# Nanobody substitutions against an Actinomycetes VOC domain-containing protein

The nanobody covers a largely helical surface of a VOC domain-containing protein from Actinomycetes, where charged side chains lie beside a hydrophobic patch. Every structure and outcome described here is a computational prediction, not a measurement.

Target sequence: MRIRQTIVVLDAPDLAAESAFWAGLLDGEVHAGGDWHYVSFDAGWQIGIQPAPDFVPPEWPGEGPRQQQQIHLDFYVDDLDEGRERVLALGGRLLQPAADPTVPDRFDVYADPAGHPFCLCVASGEAGATTEPPRRLSVGRRRGAALDGSAAAVP

Starting nanobody: QVQLQESGGGLVQAGGSLRLSCAASGSISSDSIMGWYRQAPGKEREFVATILGSGKTYYADSVKGRFTISRDNAKNTVYLQMNSLKPEDTAVYYCAVIDFPGRGSYDYSEYWGQGTQVTVSS

Predicted complex (target, then binder):
């Protein structure tokens, strides 16, 4: 078997919001001429956005009977601060910050506009291996604040 | 703390142009994200355009080539130049600012304006 194309397909209720997000985040090109949107990348793979008007977004972190995340994407980047800025500029939201800034392998968890969780990561031995002095998030804020999966930035 | 004041909305015929302005009062960082969202009646608020402190811009696909976002950091003001307007562009347009306390911080503040009506008649 020879794979000629790889497309990661995401369900979303709002195709334009979803495709604009992924194209802006990953420097891709939107193709919106049909019933689906596609985002193409210079590396040759694509993200497909399938219309899903009855889409129920995953709850993350989540336990119990609600919709679970089943698949997610990880992106290894050079700069988590730049990644955060770009995600937020494009209408994504932060779900969970990196737990310990001194750990060389760090990741942030975000949601895209449809609510699909994904990670931005920095590997050990990369430029992101330098740690700042710890800036603790308030433990009370993380346990009882907007970070418990309700940190959506929409008014 | 930060208050956002939109201006430049109104009624315009299809094919026309408008320029929206939003001035931020108070202190925002040079790394702030400034942008525009819109909400048509009975619909959710949707992304239109954002501009980073670096000047990098992002647009919704539906407005690319017709709308231009810009900022004046000296005035803490973001602009949206809206050309070739269509009836589908009819909405309340909201100014937004995402302000960061600094690099390595995960705390940020999000500020929204009250909105300005844009109506595009056919």
């Amino acid at each position: 078997m020879r794979i000629r194309q790889t497309i990661v397909v995401l369900d979303a209720p709002d195709l334009a919001a979803e495709s604009a997000f992924w194209a802006g985040l990953l420097d891709g090109e939107v193709h919106a001429g049909g019933d689906w949107h596609y985002v193409s990348f210079d590396a040759g793979w694509q993200i497909g956005i399938q219309p899903a008007p009855d889409f129920v977004p995953p709850e993350w972190p989540g336990e119990g009977p609600r919709q679970q995340q089943q698949i997610h994407l990880d992106f290894y980047v050079d700069d988590l601060d730049e990644g955060r800025e770009r995600v937020l500029a494009l209408g994504g939201r932060l779900l969970q910050p990196a737990a310990d800034p001194t750990v060389p392998d760090r990741f942030d968890v975000y949601a895209d506009p449809a609510g699909h969780p994904f990670c931005l990561c920095v590997a050990s031995g990369e430029a992101g291996a330098t740690t700042e002095p710890p800036r603790r998030l308030s433990v009370g804020r993380r346990r009882g604040a907007a970070l418990d999966g309700s940190a959506a930035a929409v008014p | 703390q930060v208050q956002l004041q939109e201006s430049g909305g109104g009624l315009v015929q299809a094919g026309g142009s408008l320029r929206l302005s939003c001035a931020a009062s108070g202190s925002i960082s040079s790394d702030s994200i400034m942008g525009w969202y819109r909400q048509a009646p009975g619909k959710e608020r949707e992304f239109v355009a954002t501009i980073l402190g670096s000047g990098k811009t992002y647009y919704a696909d539906s407005v690319k080539g017709r709308f231009t976002i810009s900022r004046d950091n000296a005035k803490n003001t973001v602009y949206l130049q809206m050309n070739s307007l269509k009836p589908e562009d009819t909405a309340v347009y909201y100014c937004a600012v995402i302000d960061f306390p600094g690099r390595g911080s995960y705390d940020y503040s999000e500020y929204w304006g009250q909105g300005t009506q844009v109506t595009v008649s056919s």

The site centers on the target's helix from Leu80 to Leu90, with Asp79, Leu94, Pro97 and Asp108 nearby. All substitutions are in the nanobody, which is numbered sequentially along its chain. Each mutant is made from and compared with the current lead, initially the starting design.

## 1. Gly104 to Val, Glu110 to Tyr

In CDR3, Gly104 makes a backbone hydrogen bond to the target's Asp81, while Glu110 has no steady contact. The mutant ranks far lower and is discarded. It cannot be placed confidently on the target. Branched valine may disfavor a loop shape open to glycine, although the two substitutions are not separated.

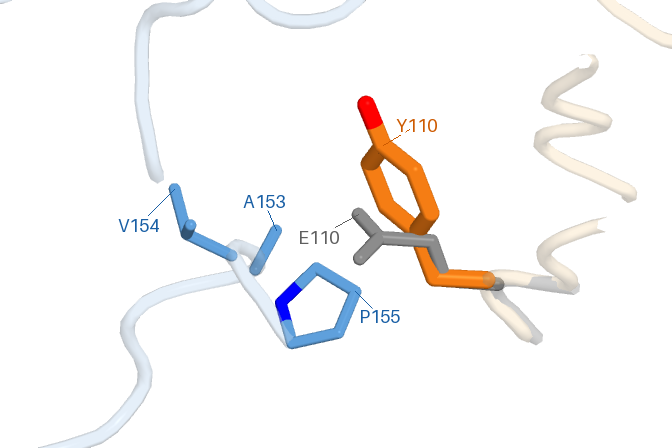
Glu110 to Tyr, laid onto the lead's pose near target Ala153, Val154 and Pro155, with the old side chain gray, the new one orange and target residues blue. These views use one predicted model apiece and draw its polar contacts as dashes; the description keeps to bonds found in a majority of the models.

## 2. Ser105 to Trp, Glu110 to Val

Ser105 of CDR3 forms a backbone hydrogen bond with target Arg84, and Glu110 lacks a steady partner. Predicted binding is much weaker, so the lead stays. No reliable pose emerges. Tryptophan may crowd the loop, but this mutant and the previous one both also remove Glu110, which could matter indirectly.

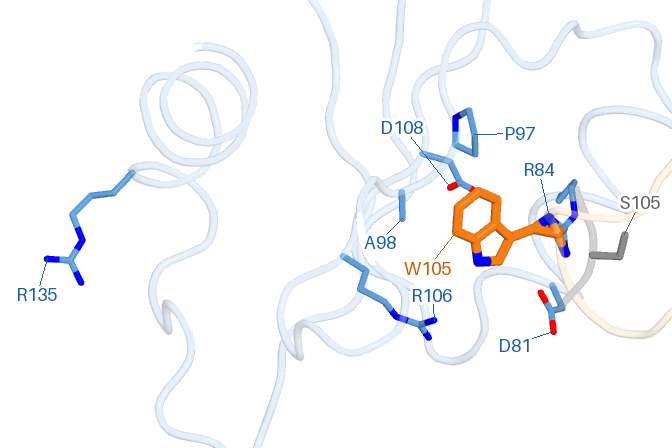
Ser105 to Trp, with target residues including Asp81, Arg84, Pro97 and Asp108.

## 3. Tyr58 to Gln

Tyr58 in CDR2 hydrogen-bonds to target Arg86 and rests against Arg86, Ala89 and Leu90. Glutamine is predicted to destabilize the complex severely and is dropped. The binding mode becomes uncertain. Glutamine can still form hydrogen bonds, so the likelier loss is the broad ring that covers the helix.

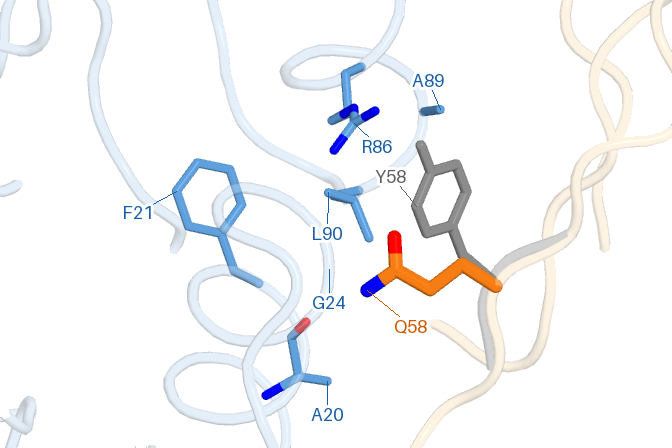
Tyr58 to Gln, laid onto the lead's pose near target Arg86, Ala89 and Leu90.

## 4. Ile33 to Phe

Ile33 in CDR1 lies against target Glu85 and Ala89. This mutant ranks far below the lead and is set aside. It has no dependable pose. Both side chains are hydrophobic, which suggests that the larger, rigid ring does not fit so close to the helix.

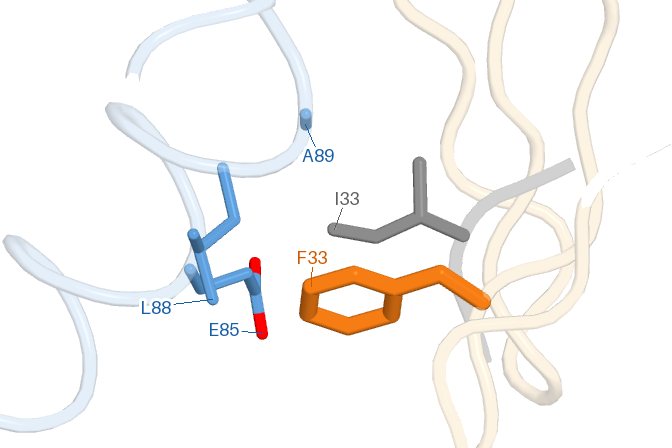
Ile33 to Phe, with target Glu85, Leu88 and Ala89.

## 5. Leu52 to Arg, Asp107 to Arg

Leu52 in CDR2 contacts target Glu85, whereas Asp107 in CDR3 makes no lasting contact. Together the arginines make predicted binding far weaker, and neither is kept. The complex is not modelled with confidence. Arginine might in principle pair with Glu85, but lost packing or a disturbed CDR3 could outweigh that.

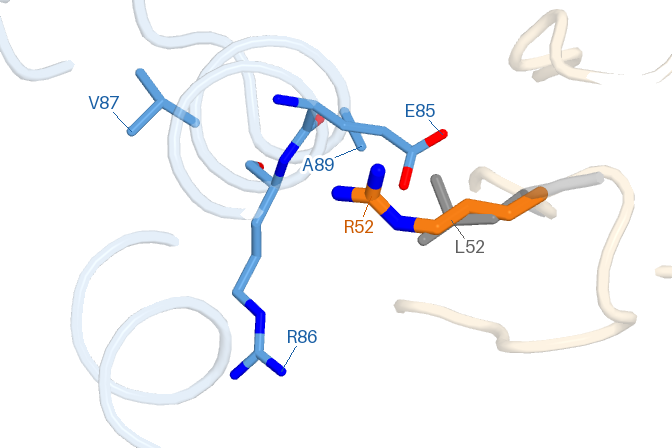
Leu52 to Arg, laid onto the lead's pose near target Glu85, Arg86 and Ala89.

## 6. Gly102 to Ala

Gly102 in CDR3 only grazes target Arg84. The mutant ranks about level with the lead, which is retained. Alanine finds no steady partner. The nanobody's Phe100 loses target Arg84, and its Arg103 packing and Gly104 hydrogen bond with target Asp81 disappear, while its Tyr108 gains target Ala152. These changes do not readily explain the even result.

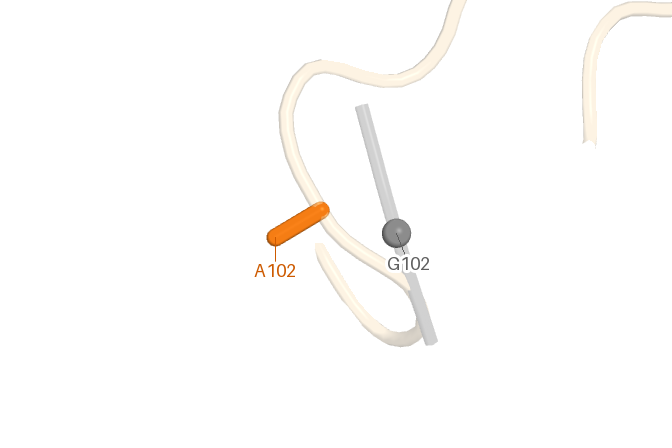
Gly102 to Ala, with no target residue near enough to draw.

## 7. Thr50 to Ser, Leu52 to Ile

In CDR2, Thr50 touches target Ala89 and hydrogen-bonds to its backbone, and Leu52 meets target Glu85. The mutant ranks higher and becomes the current lead. Ser50 and Ile52 preserve those interactions. In the nanobody framework, Phe47 gains contact with target Ala89, and Asp61 leaves target Val30. The reshaped pair may let the helix sit more snugly, though neither substitution can be credited alone.

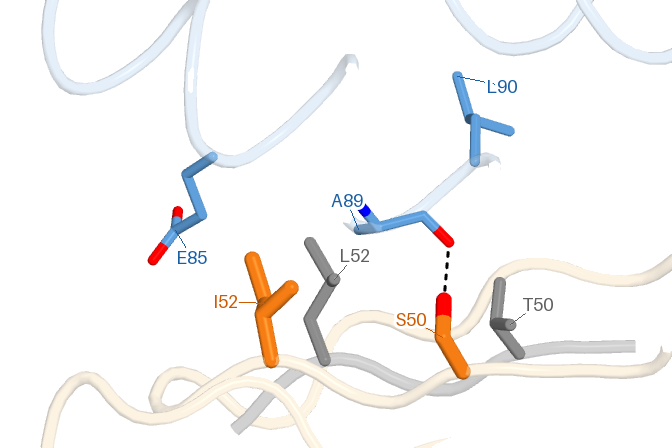
Thr50 to Ser and Leu52 to Ile, with target Glu85, Ala89 and Leu90.

## 8. Arg103 to Leu

Arg103 in CDR3 forms salt bridges with target Asp79 and Asp81 and also lies against the latter. Predicted binding is weaker with leucine, so arginine stays. Leu103 makes a backbone hydrogen bond to target Arg84, but the salt bridges vanish, as does the bond from Gly104 to Asp81. This acidic end of the helix appears to favor a positive partner.

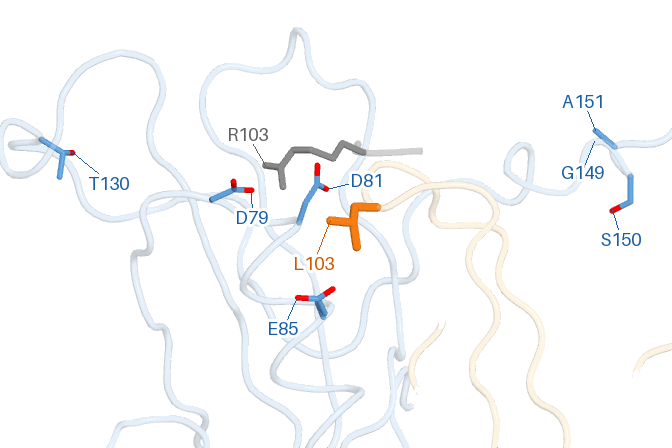
Arg103 to Leu, with target residues including Asp79, Asp81 and Glu85.

## 9. Tyr58 to Arg

In the current lead, Tyr58 covers target Arg86, Ala89 and Leu90. The substitution is predicted to destabilize the complex greatly and is rejected. No trustworthy pose remains. Arginine could repel Arg86, but the similar result with neutral glutamine points to loss of the ring as a common cause.

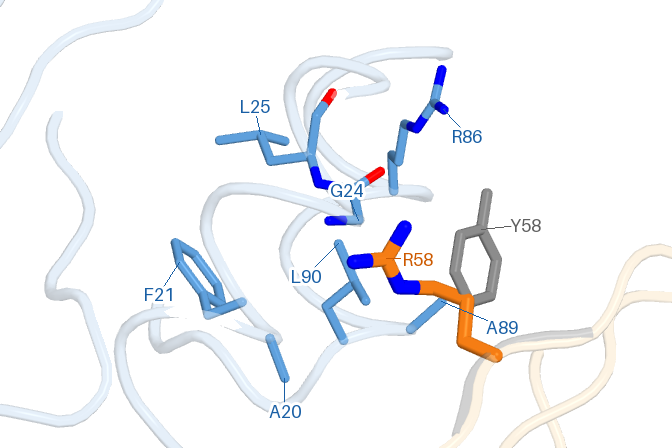
Tyr58 to Arg, laid onto the lead's pose near target Arg86, Ala89 and Leu90.

## 10. Lys56 to Gln, Tyr106 to Met

Lys56 in CDR2 sits near the like charge of target Arg86. Tyr106 in CDR3 contacts target Arg84, Pro97 and Asp108, and hydrogen-bonds to Asp108. The mutant ranks lower and is not carried forward. The pose shifts: Gln56 has no steady contact, and Met106 lies against target Ala99, Asp100 and Pro101. Losing the tyrosine's interactions probably costs more than any relief of repulsion gains.

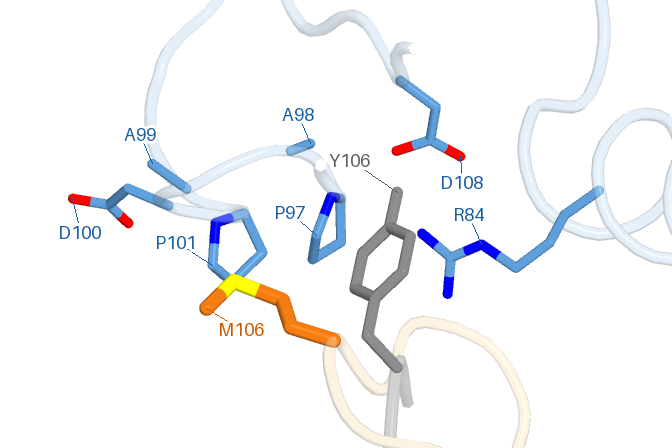
Tyr106 to Met, with target residues including Arg84, Ala99, Asp100, Pro101 and Asp108.

## 11. Ser50 to Thr, Tyr106 to Phe

Ser50 touches and hydrogen-bonds to target Ala89, while Tyr106 sits among target Arg84, Pro97 and Asp108. Predicted binding is far weaker, leaving the lead unchanged. The nanobody has no well-defined placement. Threonine served at position 50 in the starting design, so suspicion falls on the missing tyrosine hydroxyl and its bond to Asp108, though that effect is not isolated.

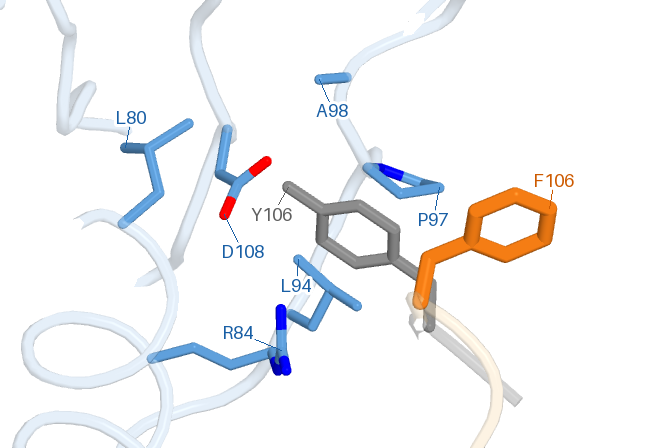
Tyr106 to Phe, laid onto the lead's pose near target Arg84, Leu94, Pro97 and Asp108.

## 12. Gly102 to Phe, Tyr106 to Leu

Gly102 has no steady contact in this lead, and Tyr106 again engages target Arg84, Pro97 and Asp108. The pair ranks much lower and is discarded. Its pose is unreliable. Leucine offers neither ring nor hydroxyl, and phenylalanine may strain the loop, so either could contribute.

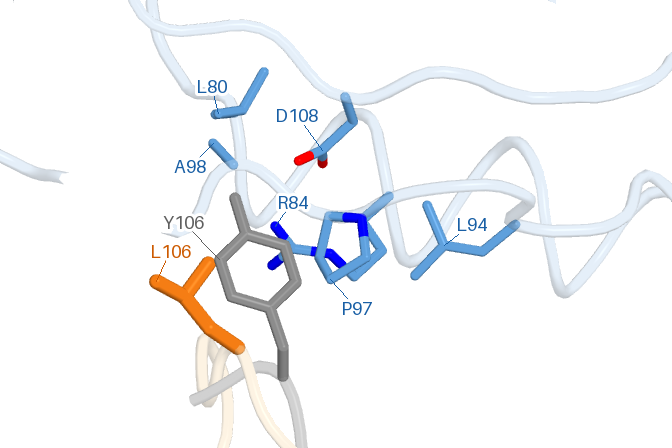
Tyr106 to Leu, with target residues including Arg84, Leu94, Pro97 and Asp108.

## 13. Phe100 to Met

Phe100 in CDR3 rests on target Arg84 and Leu88. Methionine is predicted to stabilize the complex, and this mutant takes over as the lead. Met100 keeps Leu88 and contacts Glu85 in place of Arg84. A flexible hydrophobic chain may follow the helix surface better than a rigid ring.

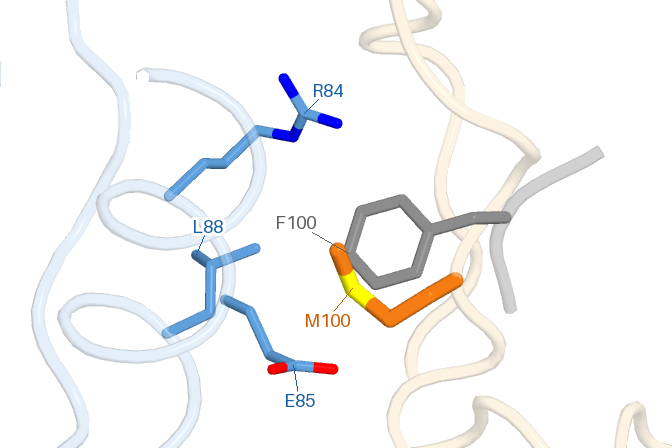
Phe100 to Met, with target Arg84, Glu85 and Leu88.

## 14. Ile52 to Leu, Gly102 to Arg

Ile52 contacts target Glu85, and Gly102 just brushes target Arg84. The mutant ranks lower, so both original residues remain. Leu52 still meets Glu85, and Arg102 has no steady partner. The contacts do not explain the decline, which could come from either substitution.

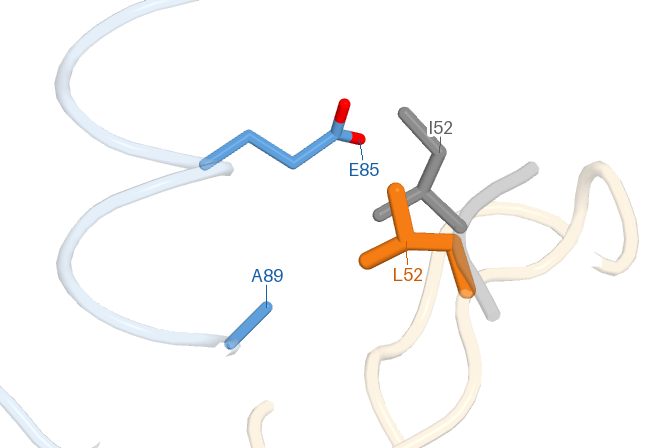
Ile52 to Leu, with target Glu85 and Ala89.

## 15. Asp99 to Val, Ser105 to Arg

Asp99 in CDR3 has no steady target contact, while Ser105 makes a backbone hydrogen bond to target Arg84. Predicted binding is stronger, and both substitutions enter the lead. Val99 likewise has no partner, and Arg105 keeps the backbone bond. The nanobody's Gly102 gains a backbone hydrogen bond to Arg84, and its framework Tyr37 reaches target Gly91. The benefit may be indirect, through loop shape or a more positive charge near an acidic surface, and cannot be assigned to one substitution.

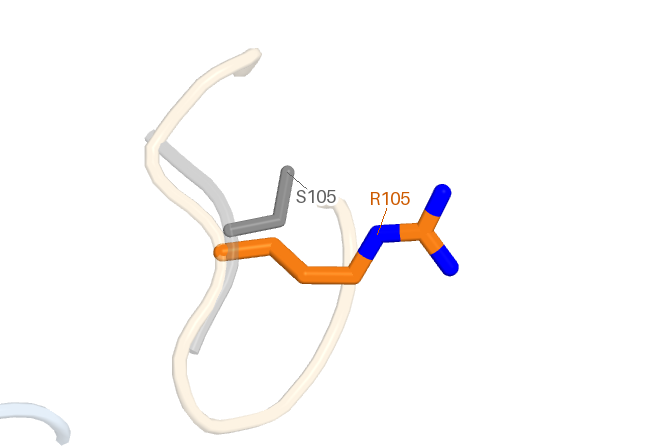
Ser105 to Arg, with no target residue close enough to show.

## 16. Tyr106 to Val

Tyr106 now contacts target Arg84, Leu94, Pro97 and Asp108, with its hydrogen bond to Asp108 intact. Valine ranks far lower and is not adopted. Val106 retains only Pro97, and the pose shifts. The nanobody's Phe47 gains target Ala89 and Gly91, but its Tyr58 loses packing on Arg86, Asp61 loses Val30, and Gly102 loses its bond to Arg84. This single substitution suggests that the tyrosine anchors the wider interface.

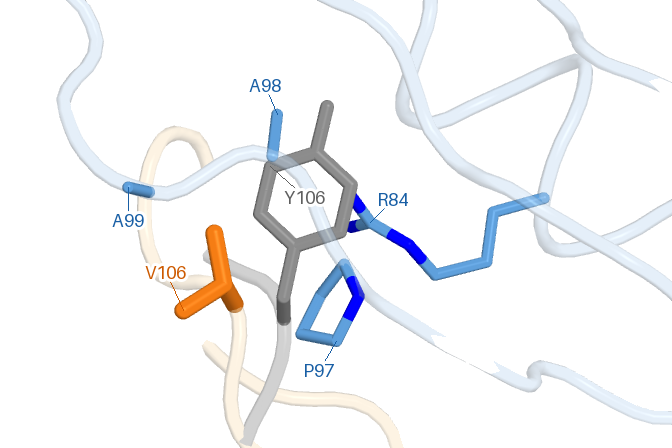
Tyr106 to Val, with the previous binder laid onto the new pose beside target Arg84, Pro97, Ala98 and Ala99.

## 17. Gly104 to Asp, Tyr108 to Leu

Gly104 makes its backbone hydrogen bond to target Asp81, and the nanobody's Tyr108 lies on target Leu88 and Leu94. The pair is predicted to destabilize the complex markedly, and the lead stands. Leu108 keeps both contacts, but Asp104 loses the bond and only skims target Pro101. The pose shifts, with losses at nanobody Tyr37, Asp61 and Gly102 and new contacts at Phe47, Met100 and Tyr106. Repulsion between Asp104 and Asp81 is plausible, although the smaller Leu108 may also contribute.

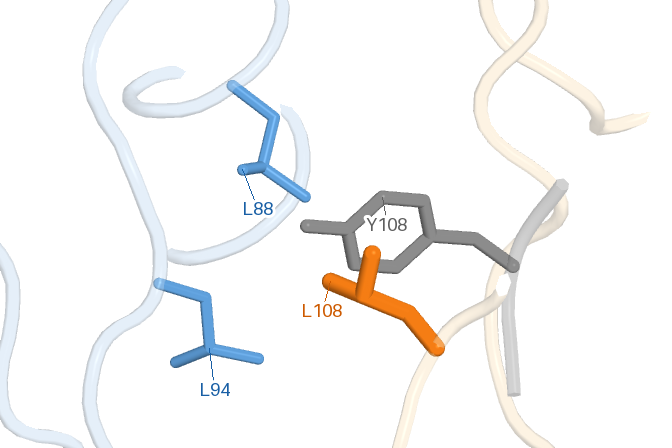
Tyr108 to Leu, with target Leu88 and Leu94.

## The final design and what the target favors

The best design is mutant 15, which ranks far higher than the start and has a confidently predicted interface. It carries Thr50 to Ser, Leu52 to Ile, Asp99 to Val, Phe100 to Met and Ser105 to Arg.

Final nanobody: QVQLQESGGGLVQAGGSLRLSCAASGSISSDSIMGWYRQAPGKEREFVASIIGSGKTYYADSVKGRFTISRDNAKNTVYLQMNSLKPEDTAVYYCAVIVMPGRGRYDYSEYWGQGTQVTVSS

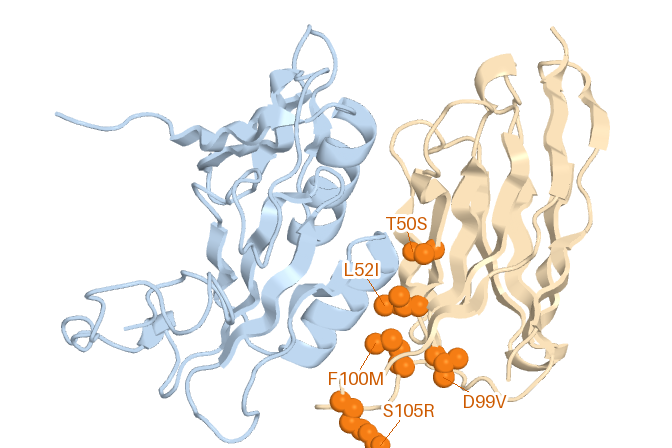
The final complex, with the target pale blue, the nanobody pale orange and the side chains that differ from the start as orange spheres.

The predictions favor two tyrosines on the nanobody: Tyr58 across target Arg86, Ala89 and Leu90, and Tyr106 among target Arg84, Leu94, Pro97 and Asp108. Between them, the helix face at Glu85, Leu88 and Ala89 suits the nanobody's aliphatic Ile33, Ile52 and flexible Met100, with small Ser50 bonding to the Ala89 backbone. Target Asp79 and Asp81 favor the positive charge of Arg103, within a CDR3 loop that hydrogen-bonds through its backbone to Asp81 and Arg84. Val99 and Arg105 are favored as a pair.

The predictions argue against replacing either of those tyrosines, putting a ring at position 33 or removing the charge at 103. Less certainly, since the evidence comes from paired substitutions, they argue against large residues at 102, tryptophan at 105 and giving up glycine at 104.